The target is 2-aminoadipate transaminase from Burkholderia, a member of a well-known enzyme family that moves amino groups between molecules with the help of a cofactor derived from vitamin B6. The chain used here may be only one domain of the full protein.

Target sequence: MFEDNLARMTRTIEACFPPGTKVSRPAGGFVLWLELPKRFDSRALFDAALEQGICFAPGDIFSASRRFRHCLRLSAGHVWNEHIEDGVRCLGRLAQAQLAR

The site on the target mixes greasy and charged surface. One helix offers Arg43, Phe46, Asp47, Leu50 and Glu51. A loop follows, running through Gly53, Ile54, Cys55, Phe56, Ala57 and Pro58, and then another helix presents Ile61 and Phe62. Arg73, Ser75 and His78 line a further edge.

The binder is a small helical protein of 93 residues.

Starting binder sequence: SELKQLLKNIYSVYEKARRKLGGNAPMMLLALFVKAYEMKDDILELAEKNPDYLKRVKEMYSIVDSVEDPYDFTEEQANKILKMAKELIDEVQ

Predicted complex (target, then binder):
Amino acid sequence: MFEDNLARMTRTIEACFPPGTKVSRPAGGFVLWLELPKRFDSRALFDAALEQGICFAPGDIFSASRRFRHCLRLSAGHVWNEHIEDGVRCLGRLAQAQLAR
Amino acid sequence: SELKQLLKNIYSVYEKARRKLGGNAPMMLLALFVKAYEMKDDILELAEKNPDYLKRVKEMYSIVDSVEDPYDFTEEQANKILKMAKELIDEVQ
């Protein structure tokens, strides 16, 4: 079940997130790490996504130096509902809107 | 005061998360953690003028700092932070 959701999530990210987005899966977990173009601000995305009922972990909370501001982490193990694909598509649209500015 | 307002914003984010995330408790807890983490430097700076407030803010953030993975932030930890924030809000001013 989690493996199927990870695969579905990865395909959706590849289809909907800005060109140049890198996706990786840290060993031992049902999480995906996304690295967007360097100018991307995951904190601004967090605020916009929450308004749409979507929550994720911005990358800068994983480093005291806040090095990963252009990154984010998605969990397949913590967000299980039939709307995962719609949520990821929404995140992709919001991320593209930010970078188009 | 600015300190009181920032502490109230922690509550505001939690209430918004409750409305927007619809009972997805792990995601509601994650949203609280992310926002508390974001505000840490500003809250500490504002609390710096009063040693009692600074000590209590540091105690509150020791809970935040003890969390290794934001997705493992618990309801117990969240309730403790919210209680400490509430007590400070009532005393600031």

In the starting model, two helices and a loop of the binder meet the target. On helix 1, Lys16 and Lys20 both lie along Leu50 and form salt bridges with Glu51, while Leu21 sits among Leu50, Gly53, Ile54 and Cys55. On helix 2, Met27 and Leu30 cover the Cys55 region, Val34 fits against Phe46 and Pro58, and Phe33 and Tyr37 touch Ile61. Lys35 pairs with Asp47, and Glu38 with Arg43. In the loop, Asp69 pairs with Arg73, Pro70 meets Ile61 and Phe62, and Tyr71 lies over Ala57, Arg73, Ser75 and His78.

No laboratory experiment stands behind any of this: the structures and the effects on binding are all model predictions. Each trial below starts from the parent sequence, meaning the best design so far, and a variant replaces it only if it is predicted to bind better.

Trial 1 combines two mutations, asparagine 24 to glycine and methionine 27 to isoleucine. Introduced into this binder, the pair is predicted to be a setback for binding, so the parent sequence stays. Residue 24, in a loop, has no steady target contact before or after. Met27 touches the target's Cys55, His78 and Val79, whereas Ile27 keeps only Cys55. Nearby, Lys20 loses its salt bridge with Glu51. Isoleucine's shorter side chain may simply reach less of the surface.

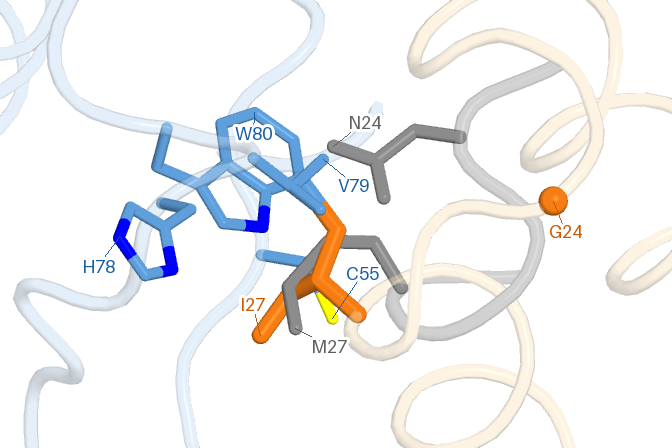
Close-up of methionine 27 to isoleucine and asparagine 24 to glycine, old side chains gray and new ones orange, with the target's Cys55, His78, Val79 and Trp80 in blue. Each close-up shows one of several predicted models, with close polar atoms joined by dashes; the text counts only contacts that most of the models share.

Trial 2 pairs lysine 16 to tyrosine with valine 34 to lysine. The predicted outcome of this double mutant for engagement of the target is a loss, and the parent sequence is kept. The binder settles into a different pose. Tyr16 rests on the target's Asp47 and Leu50 but gives up the salt bridge to Glu51. Lys34 finds no steady partner where Val34 had met Phe46 and Pro58, probably because a charged side chain suits that greasy patch poorly.

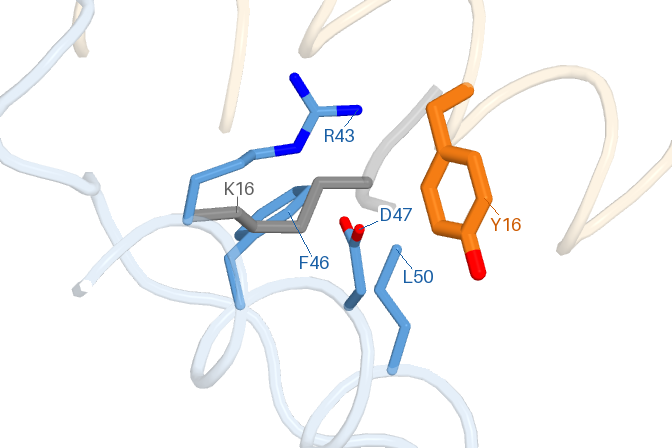
Close-up of lysine 16 to tyrosine, with the old binder laid onto the new pose and the target's Arg43, Phe46, Asp47 and Leu50 drawn.

Trial 3 joins lysine 20 to serine with valine 34 to leucine. For this variant, the modelled binding affinity declines sharply, and the parent sequence stands. The model does not settle on a trustworthy placement, so the new contacts cannot be read. What is known is what was there before: Lys20 paired with the target's Glu51, and Val34 sat against Phe46 and Pro58. Serine is short and uncharged, so it cannot replace that salt bridge, which may be part of the problem.

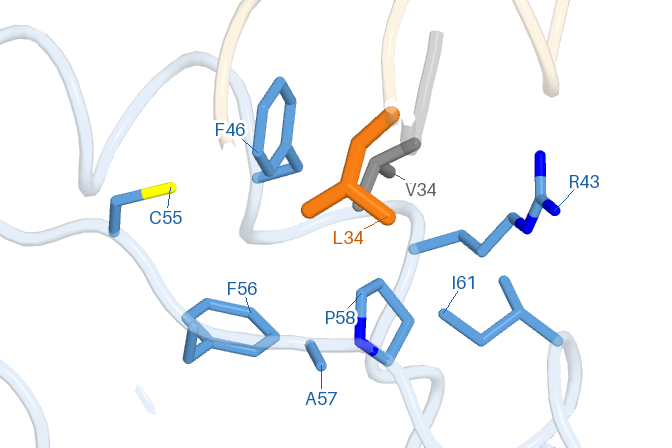
Close-up of valine 34 to leucine, with the target's Arg43, Phe46, Cys55, Phe56, Ala57, Pro58 and Ile61 drawn.

Trial 4 makes the mutations leucine 21 to serine and alanine 31 to tryptophan. The variant is built from the parent sequence. Toward the target, it is predicted to be much the weaker binder, and it is dropped. Leu21 had filled a spot among the target's Leu50, Gly53, Ile54 and Cys55, and Ser21 holds nothing steadily. Trp31 does gain contact with Ala57 and Ile61, but in a changed pose. A small polar serine is likely a poor substitute for leucine in such a greasy spot.

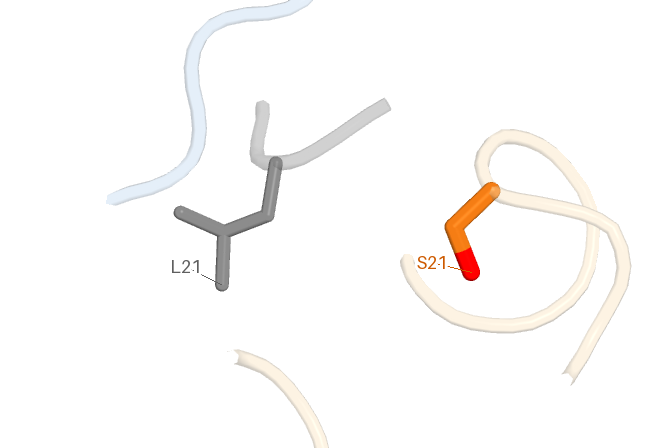
Close-up of leucine 21 to serine, with the old binder laid onto the new pose and no target residue close enough to be drawn.

Trial 5 brings together lysine 16 to tyrosine and glutamate 38 to aspartate. Computed for this pair: weaker binding to the target. The parent sequence carries on. Tyr16 still touches the target's Leu50 and swaps the salt bridge with Glu51 for a hydrogen bond. Asp38 keeps the salt bridge with Arg43 that Glu38 had. Elsewhere, Met27 loses Val79 and Phe33 loses Ile61. The exchange of a charge pair for a neutral hydrogen bond at position 16 may cost something, though the two mutations cannot be separated.

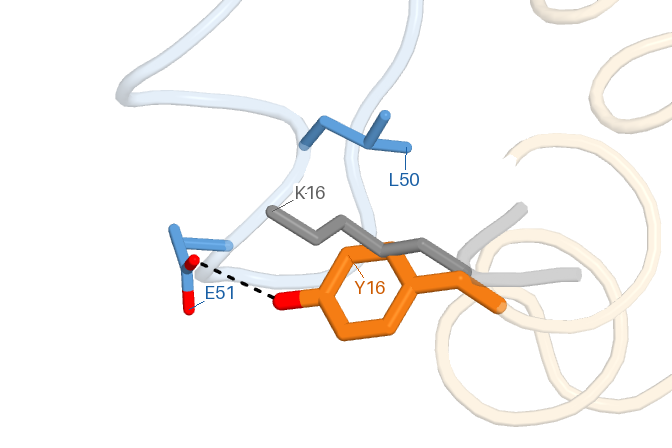
Close-up of lysine 16 to tyrosine, with the target's Leu50 and Glu51 drawn.

Trial 6 is a single mutation, tyrosine 71 to aspartate. Introduced into this binder, it is predicted to be a setback for binding, and the parent sequence remains. Tyr71, in the loop, had touched the target's Ala57, Arg73, Ser75 and His78 and hydrogen-bonded to the backbone of Ala57 and Arg73. Asp71 makes no steady contact, and the whole pose differs. Aspartate is smaller and lacks an aromatic ring, so it likely cannot cover the same surface.

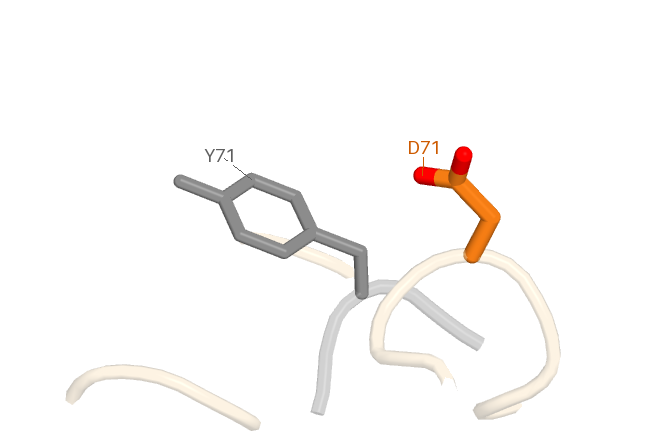
Close-up of tyrosine 71 to aspartate, with the old binder laid onto the new pose and no target residue close enough to be drawn.

Trial 7 tests valine 34 to arginine alone. The predicted outcome for engagement of the target is a loss, so the parent sequence is retained. Val34 had nestled against the target's Phe46 and Pro58; Arg34 holds onto nothing steadily. The pose shifts, and Lys16, Leu21 and Met27 each lose a contact. The likely reason is that a long, charged side chain does not belong in a greasy spot.

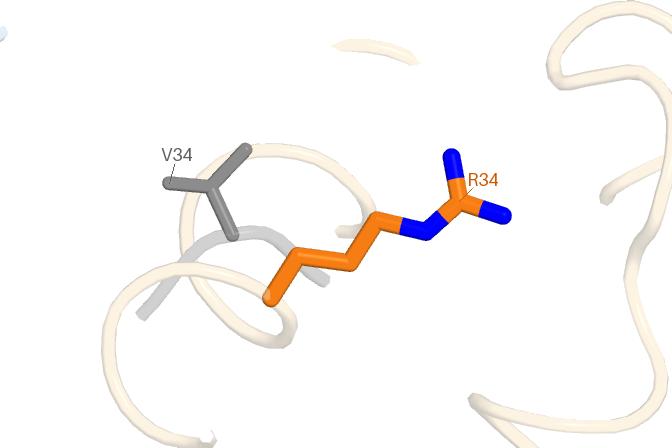
Close-up of valine 34 to arginine, with the old binder laid onto the new pose and no target residue close enough to be drawn.

Trial 8 carries leucine 21 to alanine together with valine 34 to arginine. For this variant, the modelled binding affinity falls steeply, and the parent sequence holds its place. No reliable placement emerges, so its contacts stay unknown. Alanine is far smaller than leucine, and the same arginine was already predicted to be harmful by itself, so both positions may be contributing.

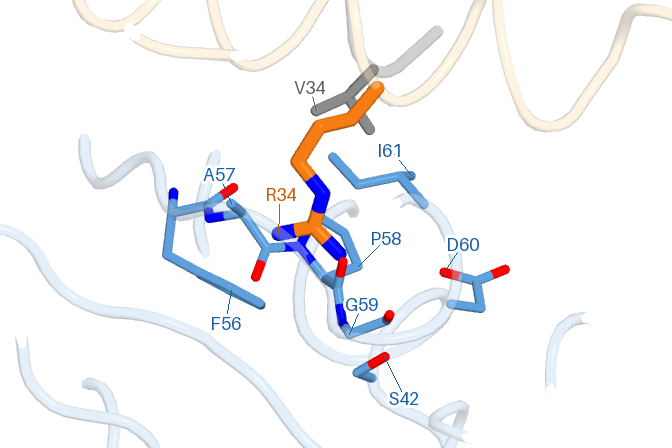
Close-up of valine 34 to arginine, with the variant laid onto the earlier design's pose and the target's Ser42, Phe56, Ala57, Pro58, Gly59, Asp60 and Ile61 drawn.

Trial 9 makes the mutations leucine 30 to alanine and aspartate 41 to methionine. The variant is built from the parent sequence. Toward the target, it is predicted to be the weaker binder, and it goes no further. Leu30 had covered the target's Cys55 and Phe56, while Ala30 only grazes Cys55. Residue 41 was at most a light neighbor of Arg66 and now touches nothing steadily. Lys20 gains a hydrogen bond to the backbone of Glu51, but contacts from Lys20, Leu21 and Phe33 disappear. The smaller side chain at position 30 probably leaves surface uncovered.

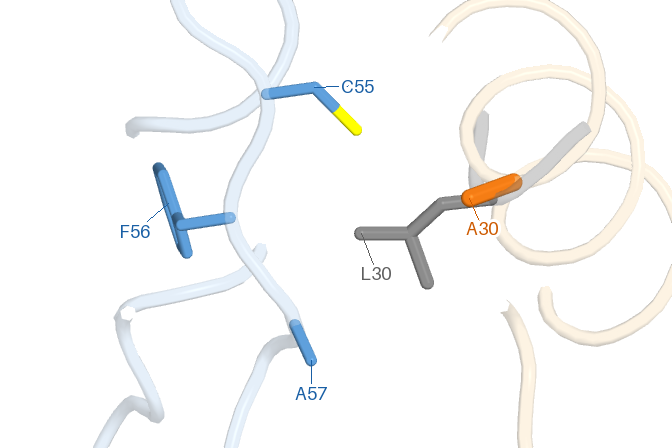
Close-up of leucine 30 to alanine, with the target's Cys55, Phe56 and Ala57 drawn.

Trial 10 combines alanine 17 to leucine with lysine 20 to leucine. Computed for this pair: essentially unaltered binding to the target. With no gain, the parent sequence stays. Leu17 now rests firmly on the target's Leu50, which Ala17 only brushed. Leu20 gives up the salt bridge with Glu51 and keeps light touches on Leu50, Glu51 and Gly53. The extra greasy contact may roughly pay for the lost charge pair.

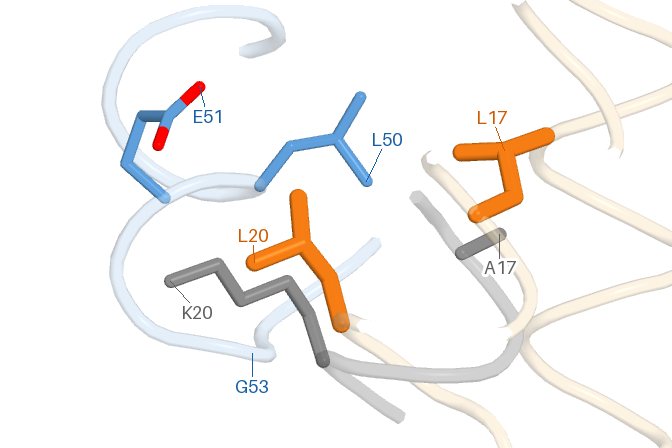
Close-up of lysine 20 to leucine and alanine 17 to leucine, with the target's Leu50, Glu51 and Gly53 drawn.

Trial 11 pairs isoleucine 43 to valine with tyrosine 61 to leucine. Introduced into this binder, the two are predicted to be a setback for binding, and the parent sequence is unchanged. Neither position, on helix 2 and helix 3 of the binder, has a steady target contact before or after, yet the pose comes out different. The contacts do not explain the result. An effect on the binder's own packing is possible but unproven.

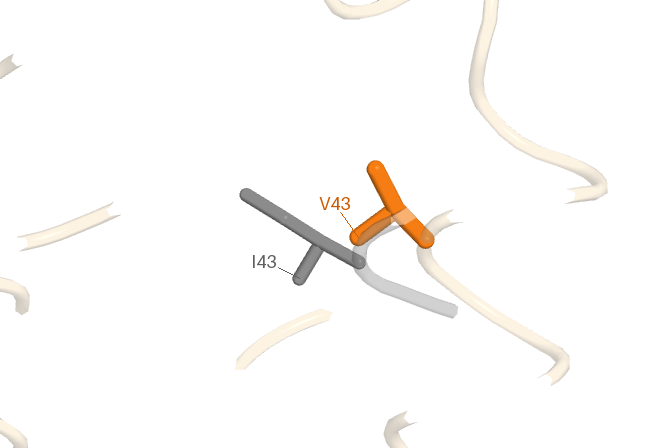
Close-up of isoleucine 43 to valine, with the old binder laid onto the new pose and no target residue close enough to be drawn.

Trial 12 joins valine 13 to threonine with tyrosine 71 to aspartate. The predicted outcome for engagement of the target is an improvement, and this variant becomes the new parent sequence. Thr13, on helix 1, lightly touches the target's Leu50, where Val13 had no steady contact. Asp71 loses the broad contacts of Tyr71 but now forms a salt bridge with Arg73, a natural match of opposite charges. Leu30 also gains Ala57. Since aspartate 71 alone was predicted to weaken binding, the benefit appears only in this combination, and threonine 13 was not tested by itself.

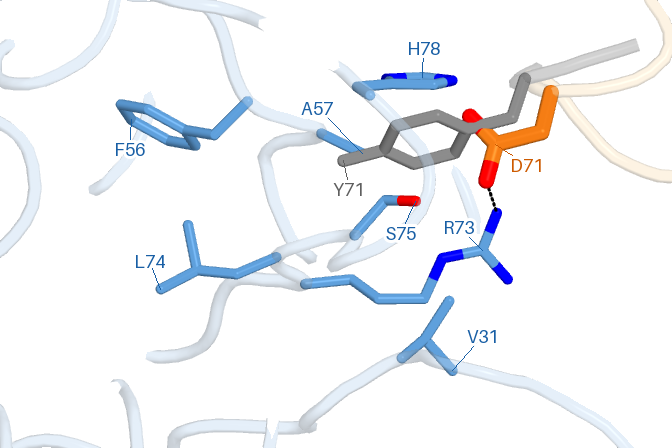
Close-up of tyrosine 71 to aspartate, with the target's Val31, Phe56, Ala57, Arg73, Leu74, Ser75 and His78 drawn.

Trial 13 tests alanine 31 to tyrosine. For this variant, the modelled binding affinity holds about steady, so the parent sequence, with Thr13 and Asp71, is kept. Ala31 had only skimmed the target's Phe46 and Cys55; Tyr31 presses on both and on Leu50. Met27 and Val34 each gain a neighbor too, but Lys16 and Lys20 loosen from Glu51, and Phe33 loses Ile61. The larger aromatic side chain seems to win contacts in one place and cost them in another.

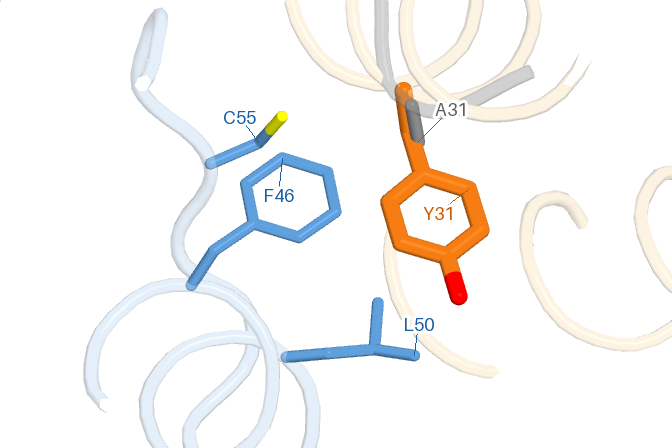
Close-up of alanine 31 to tyrosine, with the target's Phe46, Leu50 and Cys55 drawn.

Trial 14 changes alanine 25 to isoleucine. The variant is built from the parent sequence. Toward the target, it is predicted to be the stronger binder, and it is carried forward. Residue 25, near the start of helix 2, has no steady target contact as alanine or as isoleucine, so the contacts do not explain the gain. The bulkier greasy side chain might help the binder hold its own shape, but that is only a guess.

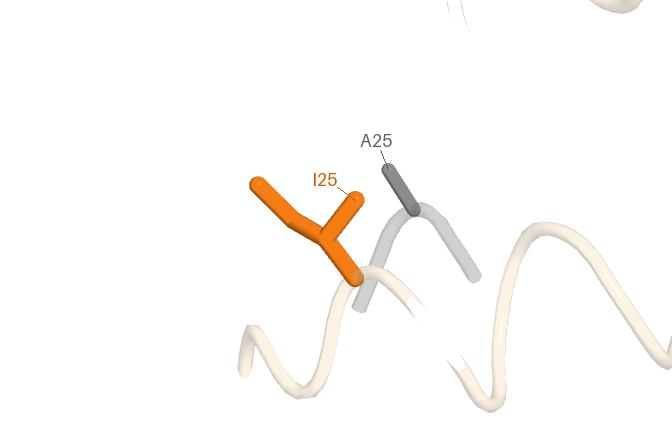
Close-up of alanine 25 to isoleucine, with no target residue close enough to be drawn.

Trial 15 brings in lysine 20 to glutamate and methionine 27 to phenylalanine. Computed for this pair: weaker binding to the target. The parent sequence, now with Ile25, stays. Lys20 had paired with the target's Glu51; Glu20 touches Leu50 instead. Phe27 keeps Ile54 and Cys55 and trades Ile84 for His78. The reversed charge is a plausible culprit, because a negative side chain cannot form a salt bridge with another negative one, but phenylalanine 27 may share the blame.

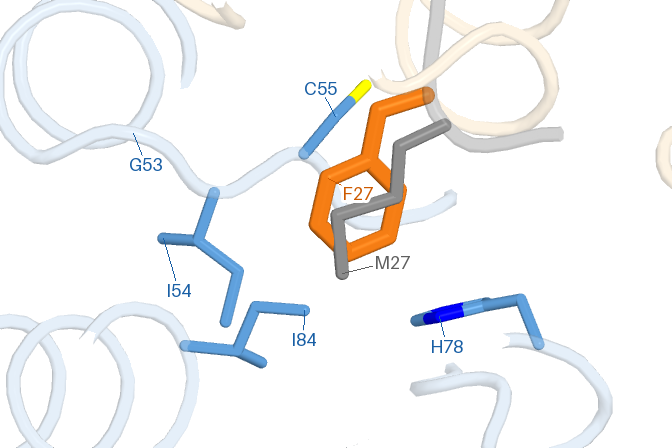
Close-up of methionine 27 to phenylalanine, with the target's Gly53, Ile54, Cys55, His78 and Ile84 drawn.

Trial 16 couples leucine 21 to serine with lysine 35 to valine. Introduced into this binder, the pair is predicted to be a setback for binding, and the parent sequence is kept. Ser21 has no steady contact where Leu21 had met the target's Leu50, Gly53 and Ile54. Val35 gives up the salt bridge with Asp47 and leans on Ile61 and Phe62 in a different pose. One mutation removes greasy bulk and the other removes a charge, and either loss could matter.

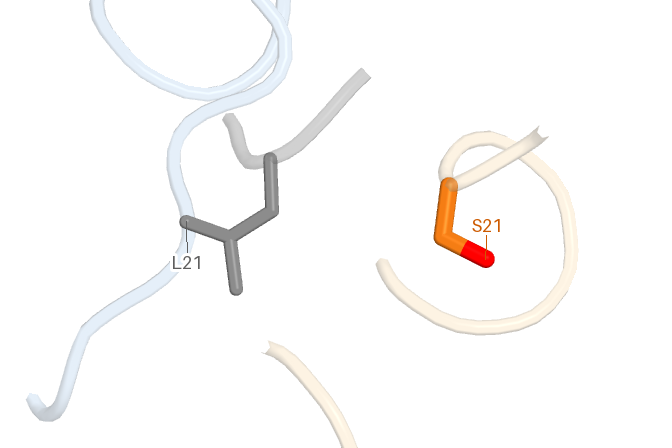
Close-up of leucine 21 to serine, with the old binder laid onto the new pose and no target residue close enough to be drawn.

Trial 17 makes the mutations leucine 21 to tyrosine and alanine 31 to tryptophan. The predicted outcome for engagement of the target is a loss, and the parent sequence remains. On paper the new side chains are busy: Tyr21 touches the target's Leu50 and Gly53 and hydrogen-bonds to the backbone of Leu50, Glu51 and Gly53, and Trp31 covers Phe46, Leu50 and Cys55. Yet Lys16 loses its salt bridge with Glu51, and Lys20 loses some contact there. Two bulky aromatics may crowd the lysines out.

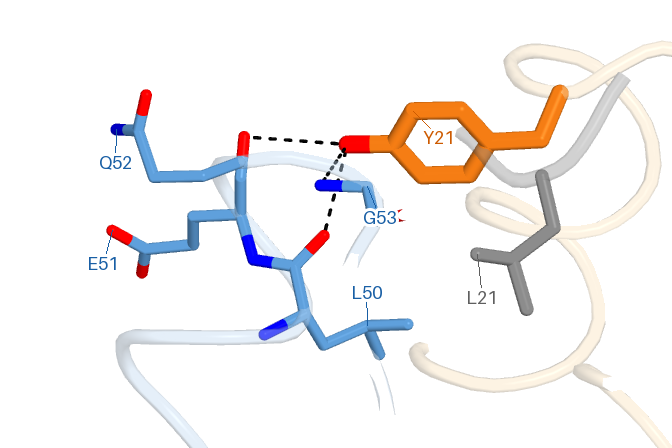
Close-up of leucine 21 to tyrosine, with the old binder laid onto the new pose and the target's Leu50, Glu51, Gln52 and Gly53 drawn.

Trial 18 combines tyrosine 37 to lysine with glutamate 38 to isoleucine. For this variant, the modelled binding affinity improves, and it becomes the parent sequence. Lys37 still lies against the target's Ile61, as Tyr37 did. Ile38 drops the salt bridge with Arg43 and only lightly touches Arg43 and Ile61, while Val34 gains contact with Ile61. A greasy side chain near Ile61 may be worth more here than the lost charge pair, though the two mutations were not tried apart.

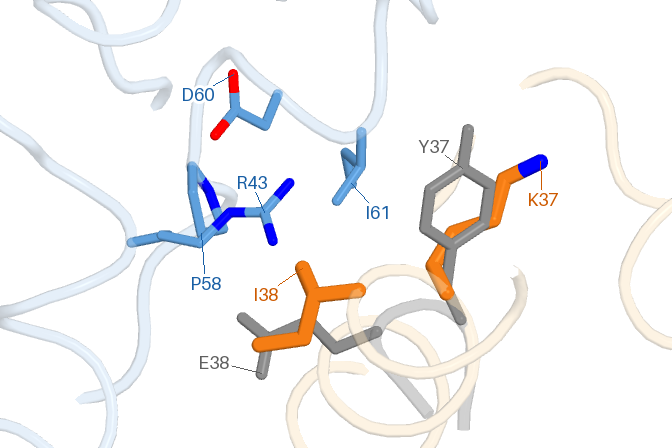
Close-up of tyrosine 37 to lysine and glutamate 38 to isoleucine, with the target's Arg43, Pro58, Asp60 and Ile61 drawn.

Trial 19 pairs lysine 16 to arginine with lysine 37 to tyrosine, the latter restoring the starting residue. The variant is built from the parent sequence. Toward the target, it is predicted to be the weaker binder, and it is set aside. Arg16 merely grazes the target's Glu51, where Lys16 held a salt bridge and also touched Leu50. Tyr37 still meets Ile61. Met27, Ile38 and Asp41 all gain contacts, but these do not rescue the prediction. Arginine has the same charge as lysine but a bulkier end, which may fit less well here.

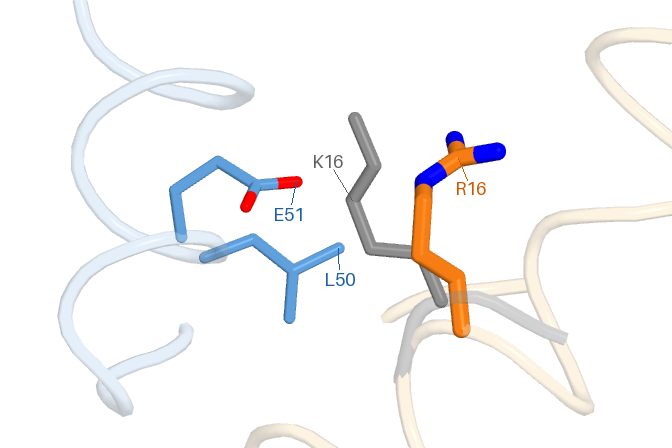
Close-up of lysine 16 to arginine, with the target's Leu50 and Glu51 drawn.

The best design overall is therefore the one from trial 18. It differs from the start by threonine 13, isoleucine 25, lysine 37, isoleucine 38 and aspartate 71, and it is predicted to bind far better than the starting binder.

Final binder sequence: SELKQLLKNIYSTYEKARRKLGGNIPMMLLALFVKAKIMKDDILELAEKNPDYLKRVKEMYSIVDSVEDPDDFTEEQANKILKMAKELIDEVQ

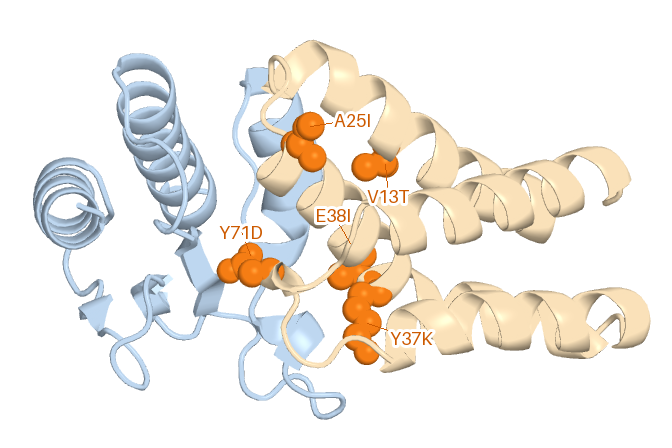
The whole final complex, with the target in pale blue, the binder in pale orange, and the side chains that differ from the start shown as orange spheres.

So what does this target want from a binder, as far as the predictions go? They favor a greasy core ringed by well-placed charges. Position 21 is best left as leucine, against the target's Leu50, Gly53 and Ile54: serine, alanine and tyrosine all came in losing variants, though always with a second mutation. Position 34 wants a modest greasy side chain facing Phe46 and Pro58. Arginine there was predicted to hurt on its own, and lysine did no better in a pair. Leucine at 30 and methionine at 27 also look worth keeping, with the same doubt about paired changes.

Around that core, the predictions favor lysine at 16 and 20, facing Glu51. Tyrosine and arginine at 16 appeared only in weaker variants, as did serine and glutamate at 20. Leucine at 20 was tolerated alongside leucine 17, so that charge is helpful rather than strictly required. Lysine 35, opposite Asp47, and aspartate 69, opposite Arg73, complete the charged rim, although position 69 was never varied.

Some positions depend on their surroundings. Aspartate 71 was predicted to be harmful alone but part of a gain with threonine 13, where it pairs with Arg73. Lysine 37 and isoleucine 38 helped as a pair, near Ile61. Isoleucine 25 helped alone without touching the target, a reminder that the contact surface is not the whole story.

What to avoid, on these predictions, is charge in the greasy pocket at 34, a small side chain at 21 or 30, and negative charge facing Glu51. Be wary, too, of judging a mutation by the contacts it adds: large aromatics at 21 and 31 gained plenty and still came out behind when the lysines lost their hold.